# Fitting a minibinder to a stress responsive A/B barrel

How does a small helical protein grip a surface that mixes hydrophobic side chains with polar amides and exposed backbone? Covering the hydrophobic groups frees water, while burying polar ones costs energy unless they find new partners. This largely helical site belongs to a Stress responsive A/B Barrel Domain protein from Pseudomonadota.

Target sequence: MIEHCVFIRFQDDVVPEKCLQLVQAFEDLQGQMDGLVSISAGHNTPFEAKSHGFEYGFIARFTSNKALLAYQADPRHQVLGAALVAHAQGGLDGIFVFDLAHS

Starting 77-residue minibinder: SEEDYEELERLVEKYEKEMREIAKNGGEKAENLVRWFVSQLRNMIAMANEDVDFEDVPEFMEESAENFAKILKELMQ

All structures and binding outcomes here come from computation, and none from measurement. Each design makes replacements in the binder and is compared with the running best, initially the starting sequence.

## The two contact helices

Q: Binder Leu33 rests on target Ala82 and Val85, Arg35 on target Leu92 and Phe68 on target Gln78, while Leu75 has no steady partner. What does L33E+R35Q+F68A+L75R do?

A: Predicted affinity is far lower. All four new side chains merely graze the target. Lost hydrophobic packing is the likely cost, though no single replacement can be blamed.

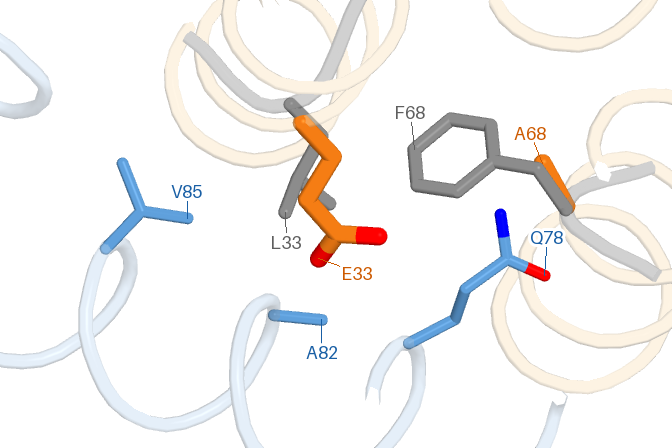
L33E+F68A near target Gln78, Ala82 and Val85, with old side chains gray, new ones orange and target residues blue. The close-ups each come from a single predicted structure, whose polar contacts are dashed; the text goes by what most predictions agree on, which may be fewer bonds.

Q: Binder Asn32 touches target Gly91, and Arg35 lies against target Leu92. How does N32L+R35D fare?

A: It outperforms the start in silico and becomes the running best. Leu32 covers target Val85, Gly91 and Leu92, while Asp35 only brushes the last. Leucine plausibly suits this nonpolar patch better than an amide does.

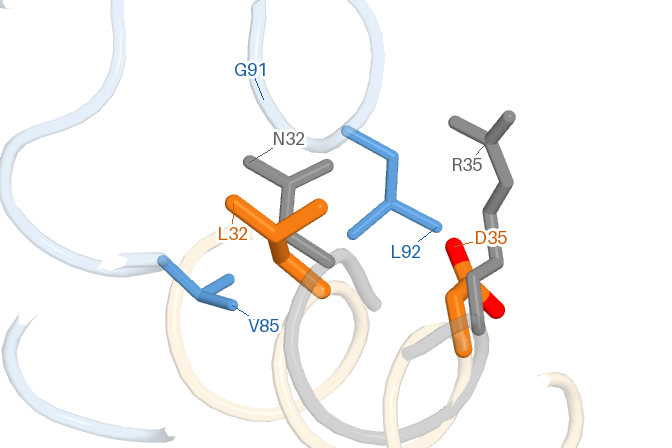
N32L+R35D beside target Val85, Gly91 and Leu92.

Q: Binder Phe68 meets target Gln78 through packing and a backbone hydrogen bond. What about F68Q alone?

A: It is predicted to be strongly deleterious. Gln68 scarcely reaches that partner, and binder Leu32 and Leu33 lose packing too, suggesting that the ring helps seat both helices.

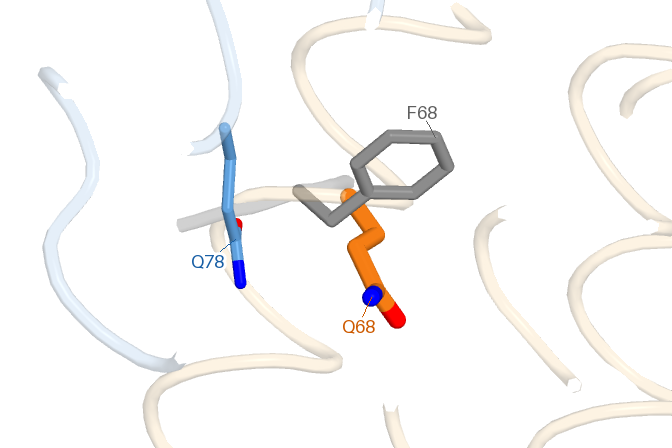
F68Q beside target Gln78.

Q: Binder Gln40 grazes target Gln72 and His77, Glu50 grazes target Asn65, and Glu28 and Glu66 have no lasting contacts. What follows from E28K+Q40E+E50Q+E66A?

A: The set is predicted to be neutral and is not kept. Contacts stay as they were, although opposing effects could be cancelling.

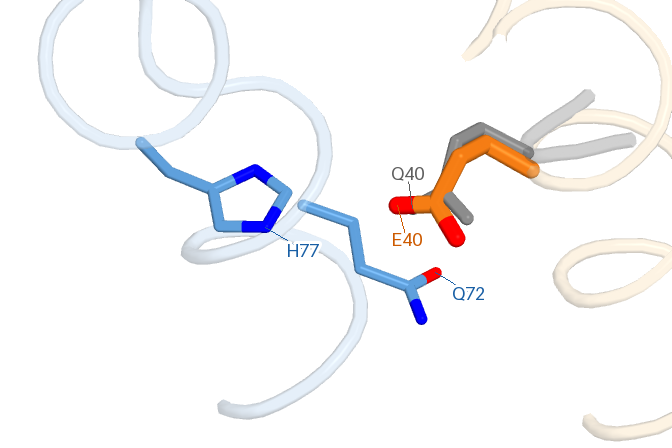
Q40E near target Gln72 and His77.

## The loop and its flanking helices

Q: Binder Val52, in the loop, nestles against target Asn65, Lys66 and Leu69. Asp56 brushes target Lys66, and Asn67 touches target Pro75 and hydrogen-bonds to the backbone of target Ala73. What does V52W+D56Y+N67Y bring?

A: It underperforms badly in silico. The tyrosines lie against target Lys66 and Pro75, but Trp52 finds no stable partner and the bond to Ala73 disappears. The added bulk may fit poorly.

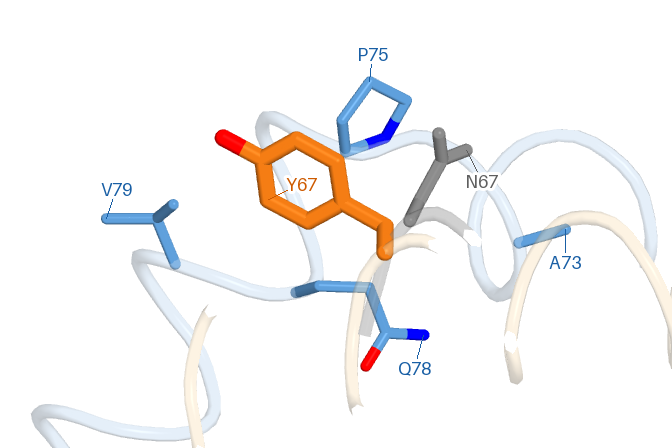
N67Y among target Ala73, Pro75, Gln78 and Val79.

Q: Binder Met44 spans target Leu69 and Ala73, while Asp35 skims target Leu92. How does D35L+M44V compare?

A: Predicted affinity is lower. Val44 keeps only target Leu69, Leu35 adds no packing, and binder Leu32 loses some. A short, branched valine probably lacks methionine's reach.

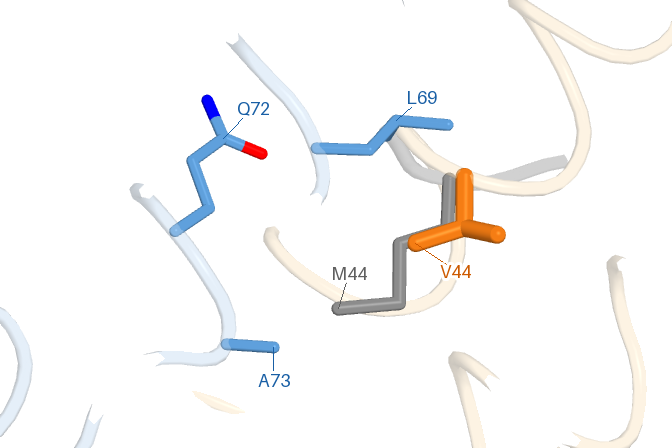
M44V near target Leu69, Gln72 and Ala73.

Q: Binder Leu32 covers its nonpolar patch, Ser64 touches target Ala73, and both Ser64 and Phe68 hydrogen-bond to target Gln78. What happens with L32Q+S64Q+F68E?

A: Predicted affinity is much lower. Gln32 retains only target Gly91, and Gln64 only target Ala73. Glu68 bonds to target Gln78, and new bonds form to target Gln72, but these apparently cannot repay the lost packing.

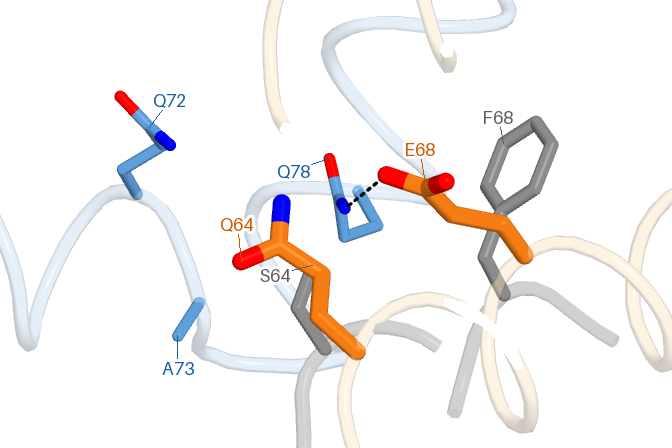
S64Q+F68E near target Gln72, Ala73 and Gln78.

Q: Binder Met47 contacts target Leu68 and Leu69, and Phe60 contacts target Lys66, Leu69 and Ala70. With Leu32 and Phe68 placed as before, what does L32F+M47V+F60M+F68P do?

A: It underperforms by a wide margin in silico. Phe32 lies on target Gly90 and Gly91, while Val47 and Met60 keep only target Leu69. Pro68 still touches target Gln78 but, lacking a backbone NH, may distort its helix.

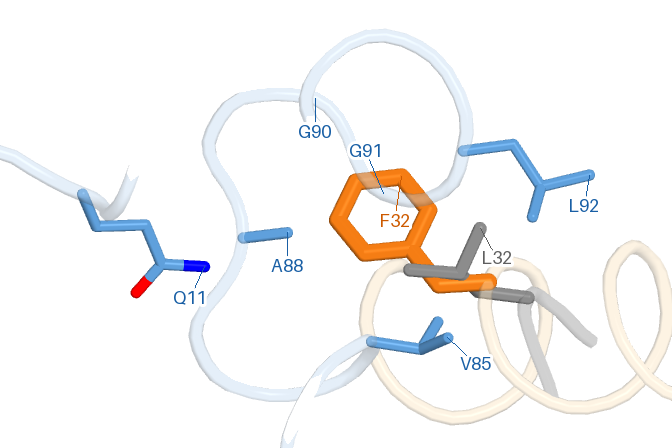
L32F near target Val85, Gly90, Gly91 and Leu92.

Q: Binder Glu50 and Asp51 lightly touch target Asn65, and Leu32 spans target Val85, Gly91 and Leu92. What of L32N+E50Q+D51G?

A: It is predicted to be deleterious. Gln50 gains a backbone hydrogen bond to target Asn65, but Gly51 loses contact and Asn32 keeps only target Gly91. Uncovering the nonpolar patch probably contributes.

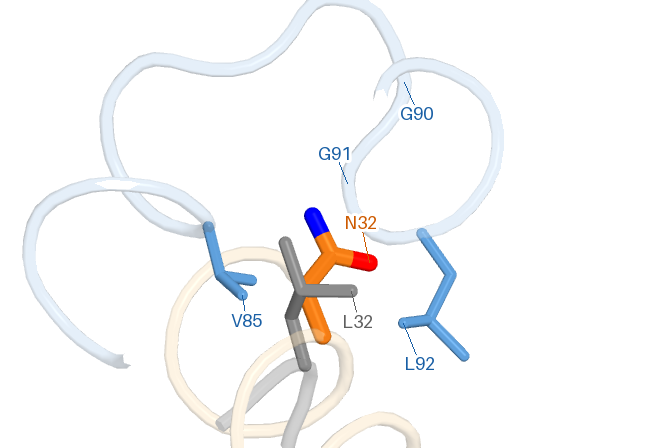
L32N beside target Val85, Gly90, Gly91 and Leu92.

Q: Binder Met47 leans on target Leu68 and Leu69. How does M47L fare?

A: Predicted affinity is about the same, so methionine stays. Leu47 touches both leucines and adds target Asn65. Either hydrophobic side chain seems adequate.

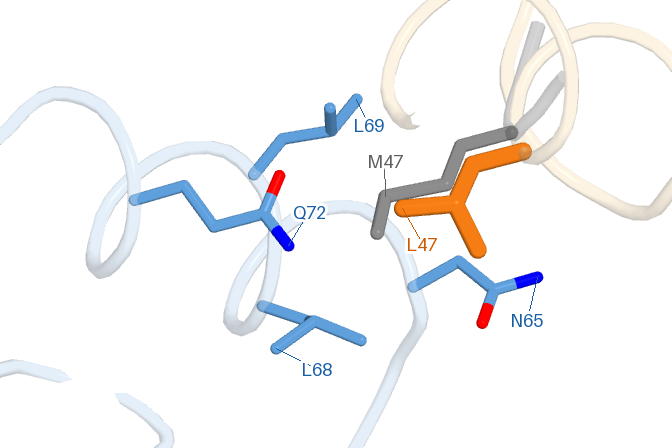
M47L among target Asn65, Leu68, Leu69 and Gln72.

## The aromatic contacts

Q: Binder Trp36 lies across target His77, Gln78, Gly81, Ala82, Val85 and Leu92, and Asp35 grazes the last of these. What does D35F+W36M give?

A: Predicted affinity is far lower. No reliable bound arrangement emerges, so new contacts cannot be read. Target Gly81 has no side chain and plausibly leaves a hollow that a broad indole fills better than methionine.

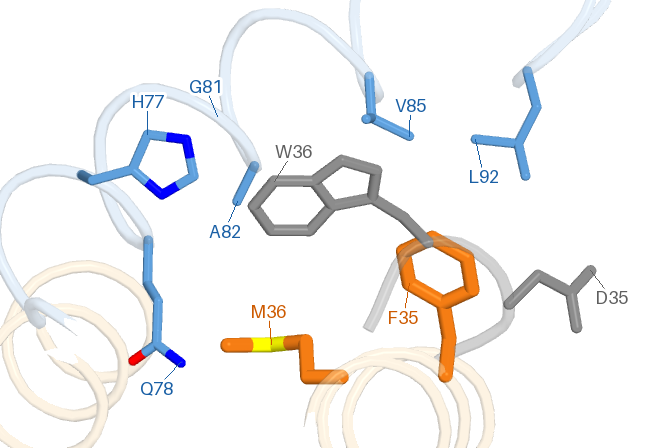
D35F+W36M laid onto the earlier design's pose, near target His77, Gly81, Val85 and Leu92.

Q: Binder Phe60 sits against target Lys66, Leu69 and Ala70. What is the effect of F60G?

A: It is predicted to be highly deleterious. Gly60 only skims target Ala73, and binder Leu32 and Phe68 lose packing, although Lys29 gains some on target Ala86. Glycine probably both leaves a gap and loosens the helix.

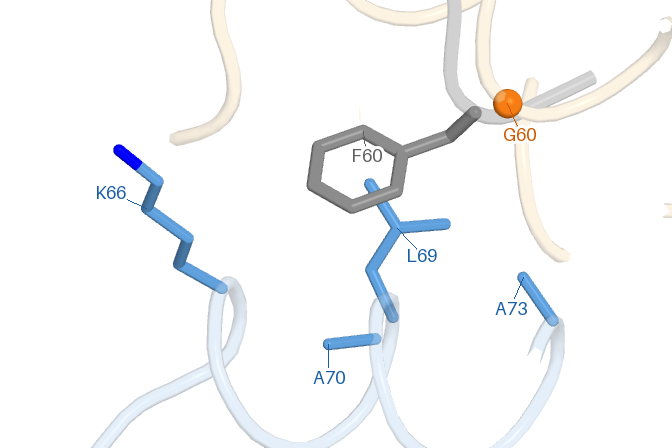
F60G near target Lys66, Leu69, Ala70 and Ala73.

Q: Binder Leu33 meets target Ala82 and Val85, Gln40 grazes target Gln72 and His77, Met47 meets target Leu68 and Leu69, and Phe68 meets target Gln78. How does L33I+Q40T+M47Y+F68Q do?

A: It underperforms in silico. Tyr47 loses target Leu68, Thr40 loses target His77, and Gln68 packs without the backbone bond. Ile33 adds target Ala86, and binder Phe37 reaches target Gln78 and Ala82, perhaps softening the loss seen with F68Q alone.

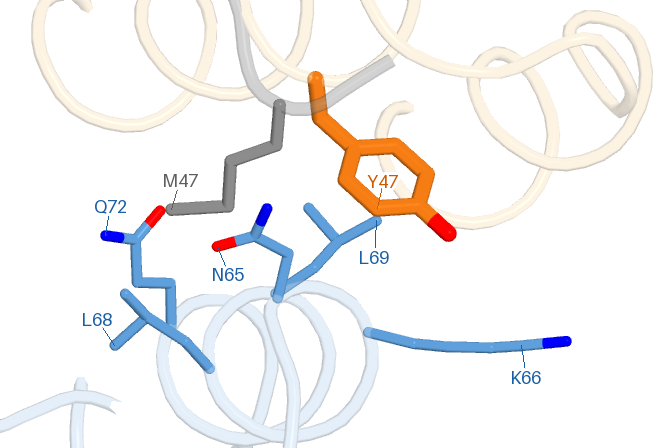
M47Y near target Asn65, Leu68, Leu69 and Gln72.

Q: Binder Trp36 spreads around target Gly81, and Asp51 brushes target Asn65. What comes of W36L+D51A?

A: Predicted affinity is sharply lower. Ala51 settles against target Asn65, but Leu36 misses target His77, Gln78 and Ala82. The position appears to need breadth as well as hydrophobicity.

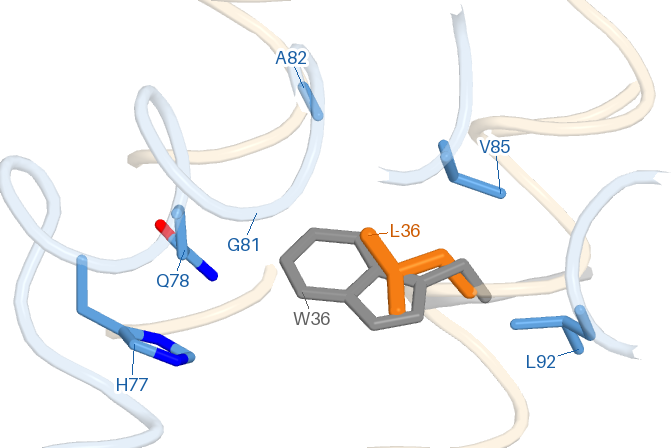
W36L among target His77, Gln78, Gly81, Ala82, Val85 and Leu92.

## Around target Gln72 and out to the edges

Q: Binder Gln40 makes glancing contact with target Gln72 and His77. What does Q40E do alone?

A: It is predicted to be beneficial and becomes the running best. Glu40 makes the same faint contacts, so they do not explain the gain. Its companions in the earlier neutral design may have masked it.

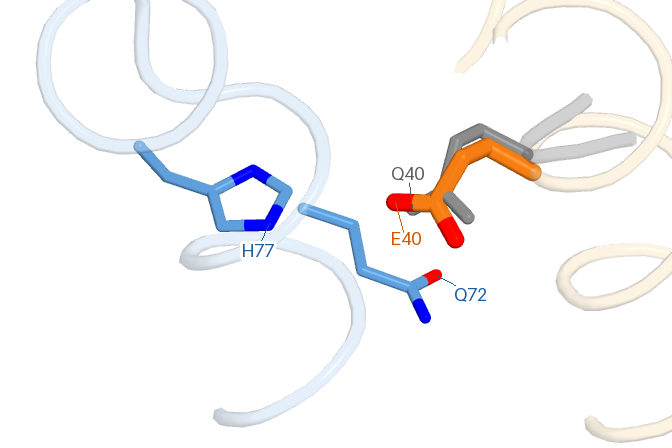
Q40E beside target Gln72 and His77.

Q: Binder Asn43 grazes target Gln72, Pro58 has no steady partner, and Ser64 touches target Ala73 and bonds to target Gln78. What about N43R+P58A+S64G?

A: Predicted affinity is higher, and all three carry forward. Arg43 forms a salt bridge with target Asp99, Gly64 keeps the backbone bond to target Gln78, and Glu40 now bonds to target Gln72. Ala58 stays out of contact. Charge pairing and a closer approach may both help, but neither is isolated.

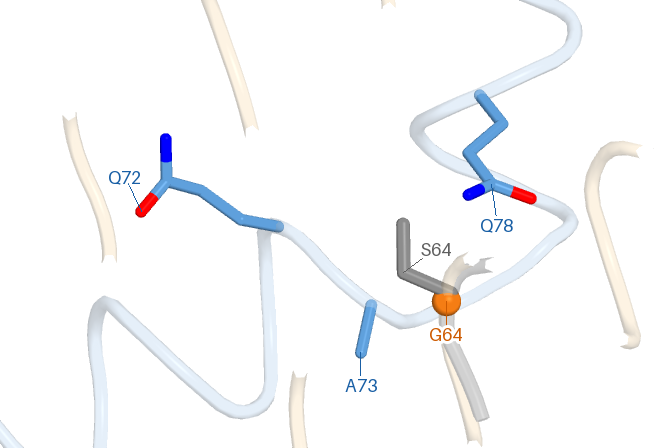
S64G near target Gln72, Ala73 and Gln78.

Q: Binder Lys29 skims target Ala86, Leu32 covers its patch, Arg43 pairs with target Asp99, and Glu63 rests on target Ala73. How does K29E+L32M+R43I+E63D compare?

A: It underperforms in silico. The salt bridge and Glu40's hydrogen bond vanish, Met32 misses target Leu92, and Asp63 hardly reaches target Ala73. Any of these losses could matter.

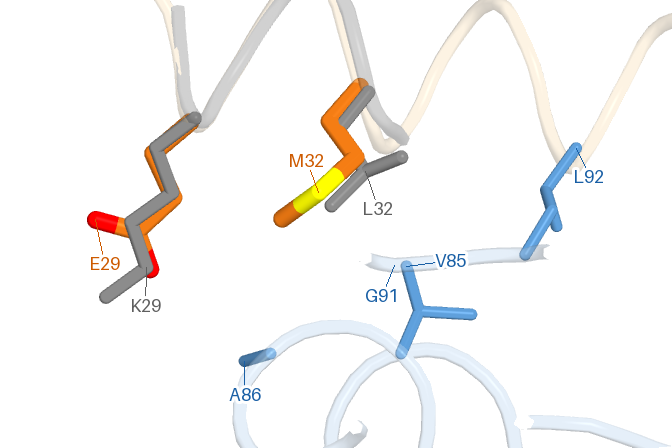
K29E+L32M near target Val85, Ala86, Gly91 and Leu92.

Q: Binder Lys29 skims target Ala86, Met47 and Val52 gather around target Leu69, and Ile71 meets target Gln78 and Val79. What does K29E+M47L+V52A+I71V yield?

A: It outperforms the running best in silico and is kept. Leu47 adds packing and a backbone bond to target Asn65, Ala52 touches target Lys66, Val71 meets target Pro75 and Val79, and Glu29 has no steady contact. Binder Asn49 and Asp51 gain contacts with target Asn65 and Lys66, so the loop may settle better, though the credit belongs to the set.

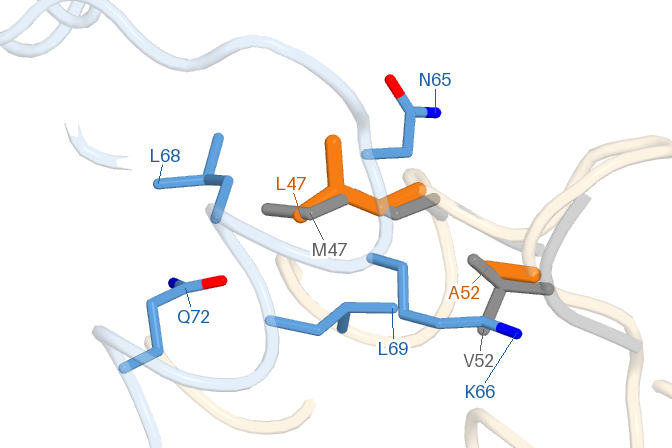
M47L+V52A near target Asn65, Lys66, Leu68 and Leu69.

## The whole interface

This last design is the overall best, with predicted affinity far higher than the start's. It carries K29E+N32L+R35D+Q40E+N43R+M47L+V52A+P58A+S64G+I71V.

Final sequence: SEEDYEELERLVEKYEKEMREIAKNGGEEAELLVDWFVSELRRMIALANEDADFEDVAEFMEEGAENFAKVLKELMQ

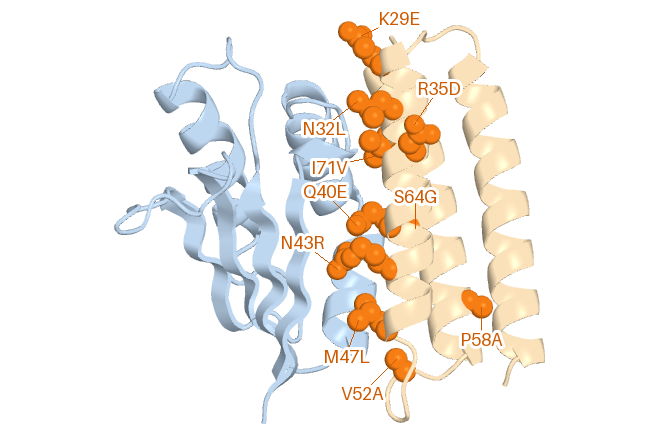
The final complex, with the target pale blue, the binder pale orange and side chains that differ from the start as orange spheres.

The predictions favor three aromatic anchors on the binder: Trp36 over target Gly81, Phe60 against target Leu69, and Phe68 on target Gln78. Around them they favor aliphatic packing, with Leu32 and Leu33 by target Val85, Met44 reaching target Ala73, and leucine or methionine at binder position 47.

Among charged binder residues, Glu40 is favored on its own evidence. Arg43 arrives in a favorable set and faces the target's strand, where in the final model it lies against Val97 instead of pairing with Asp99. Binder Asp56 pairs with target Lys66. Small residues appear to suit binder positions 52 and 64, beside backbone hydrogen bonds.

The predictions argue against shrinking the anchors or trading hydrophobic packing for polar groups and, more tentatively, against bulk in the loop.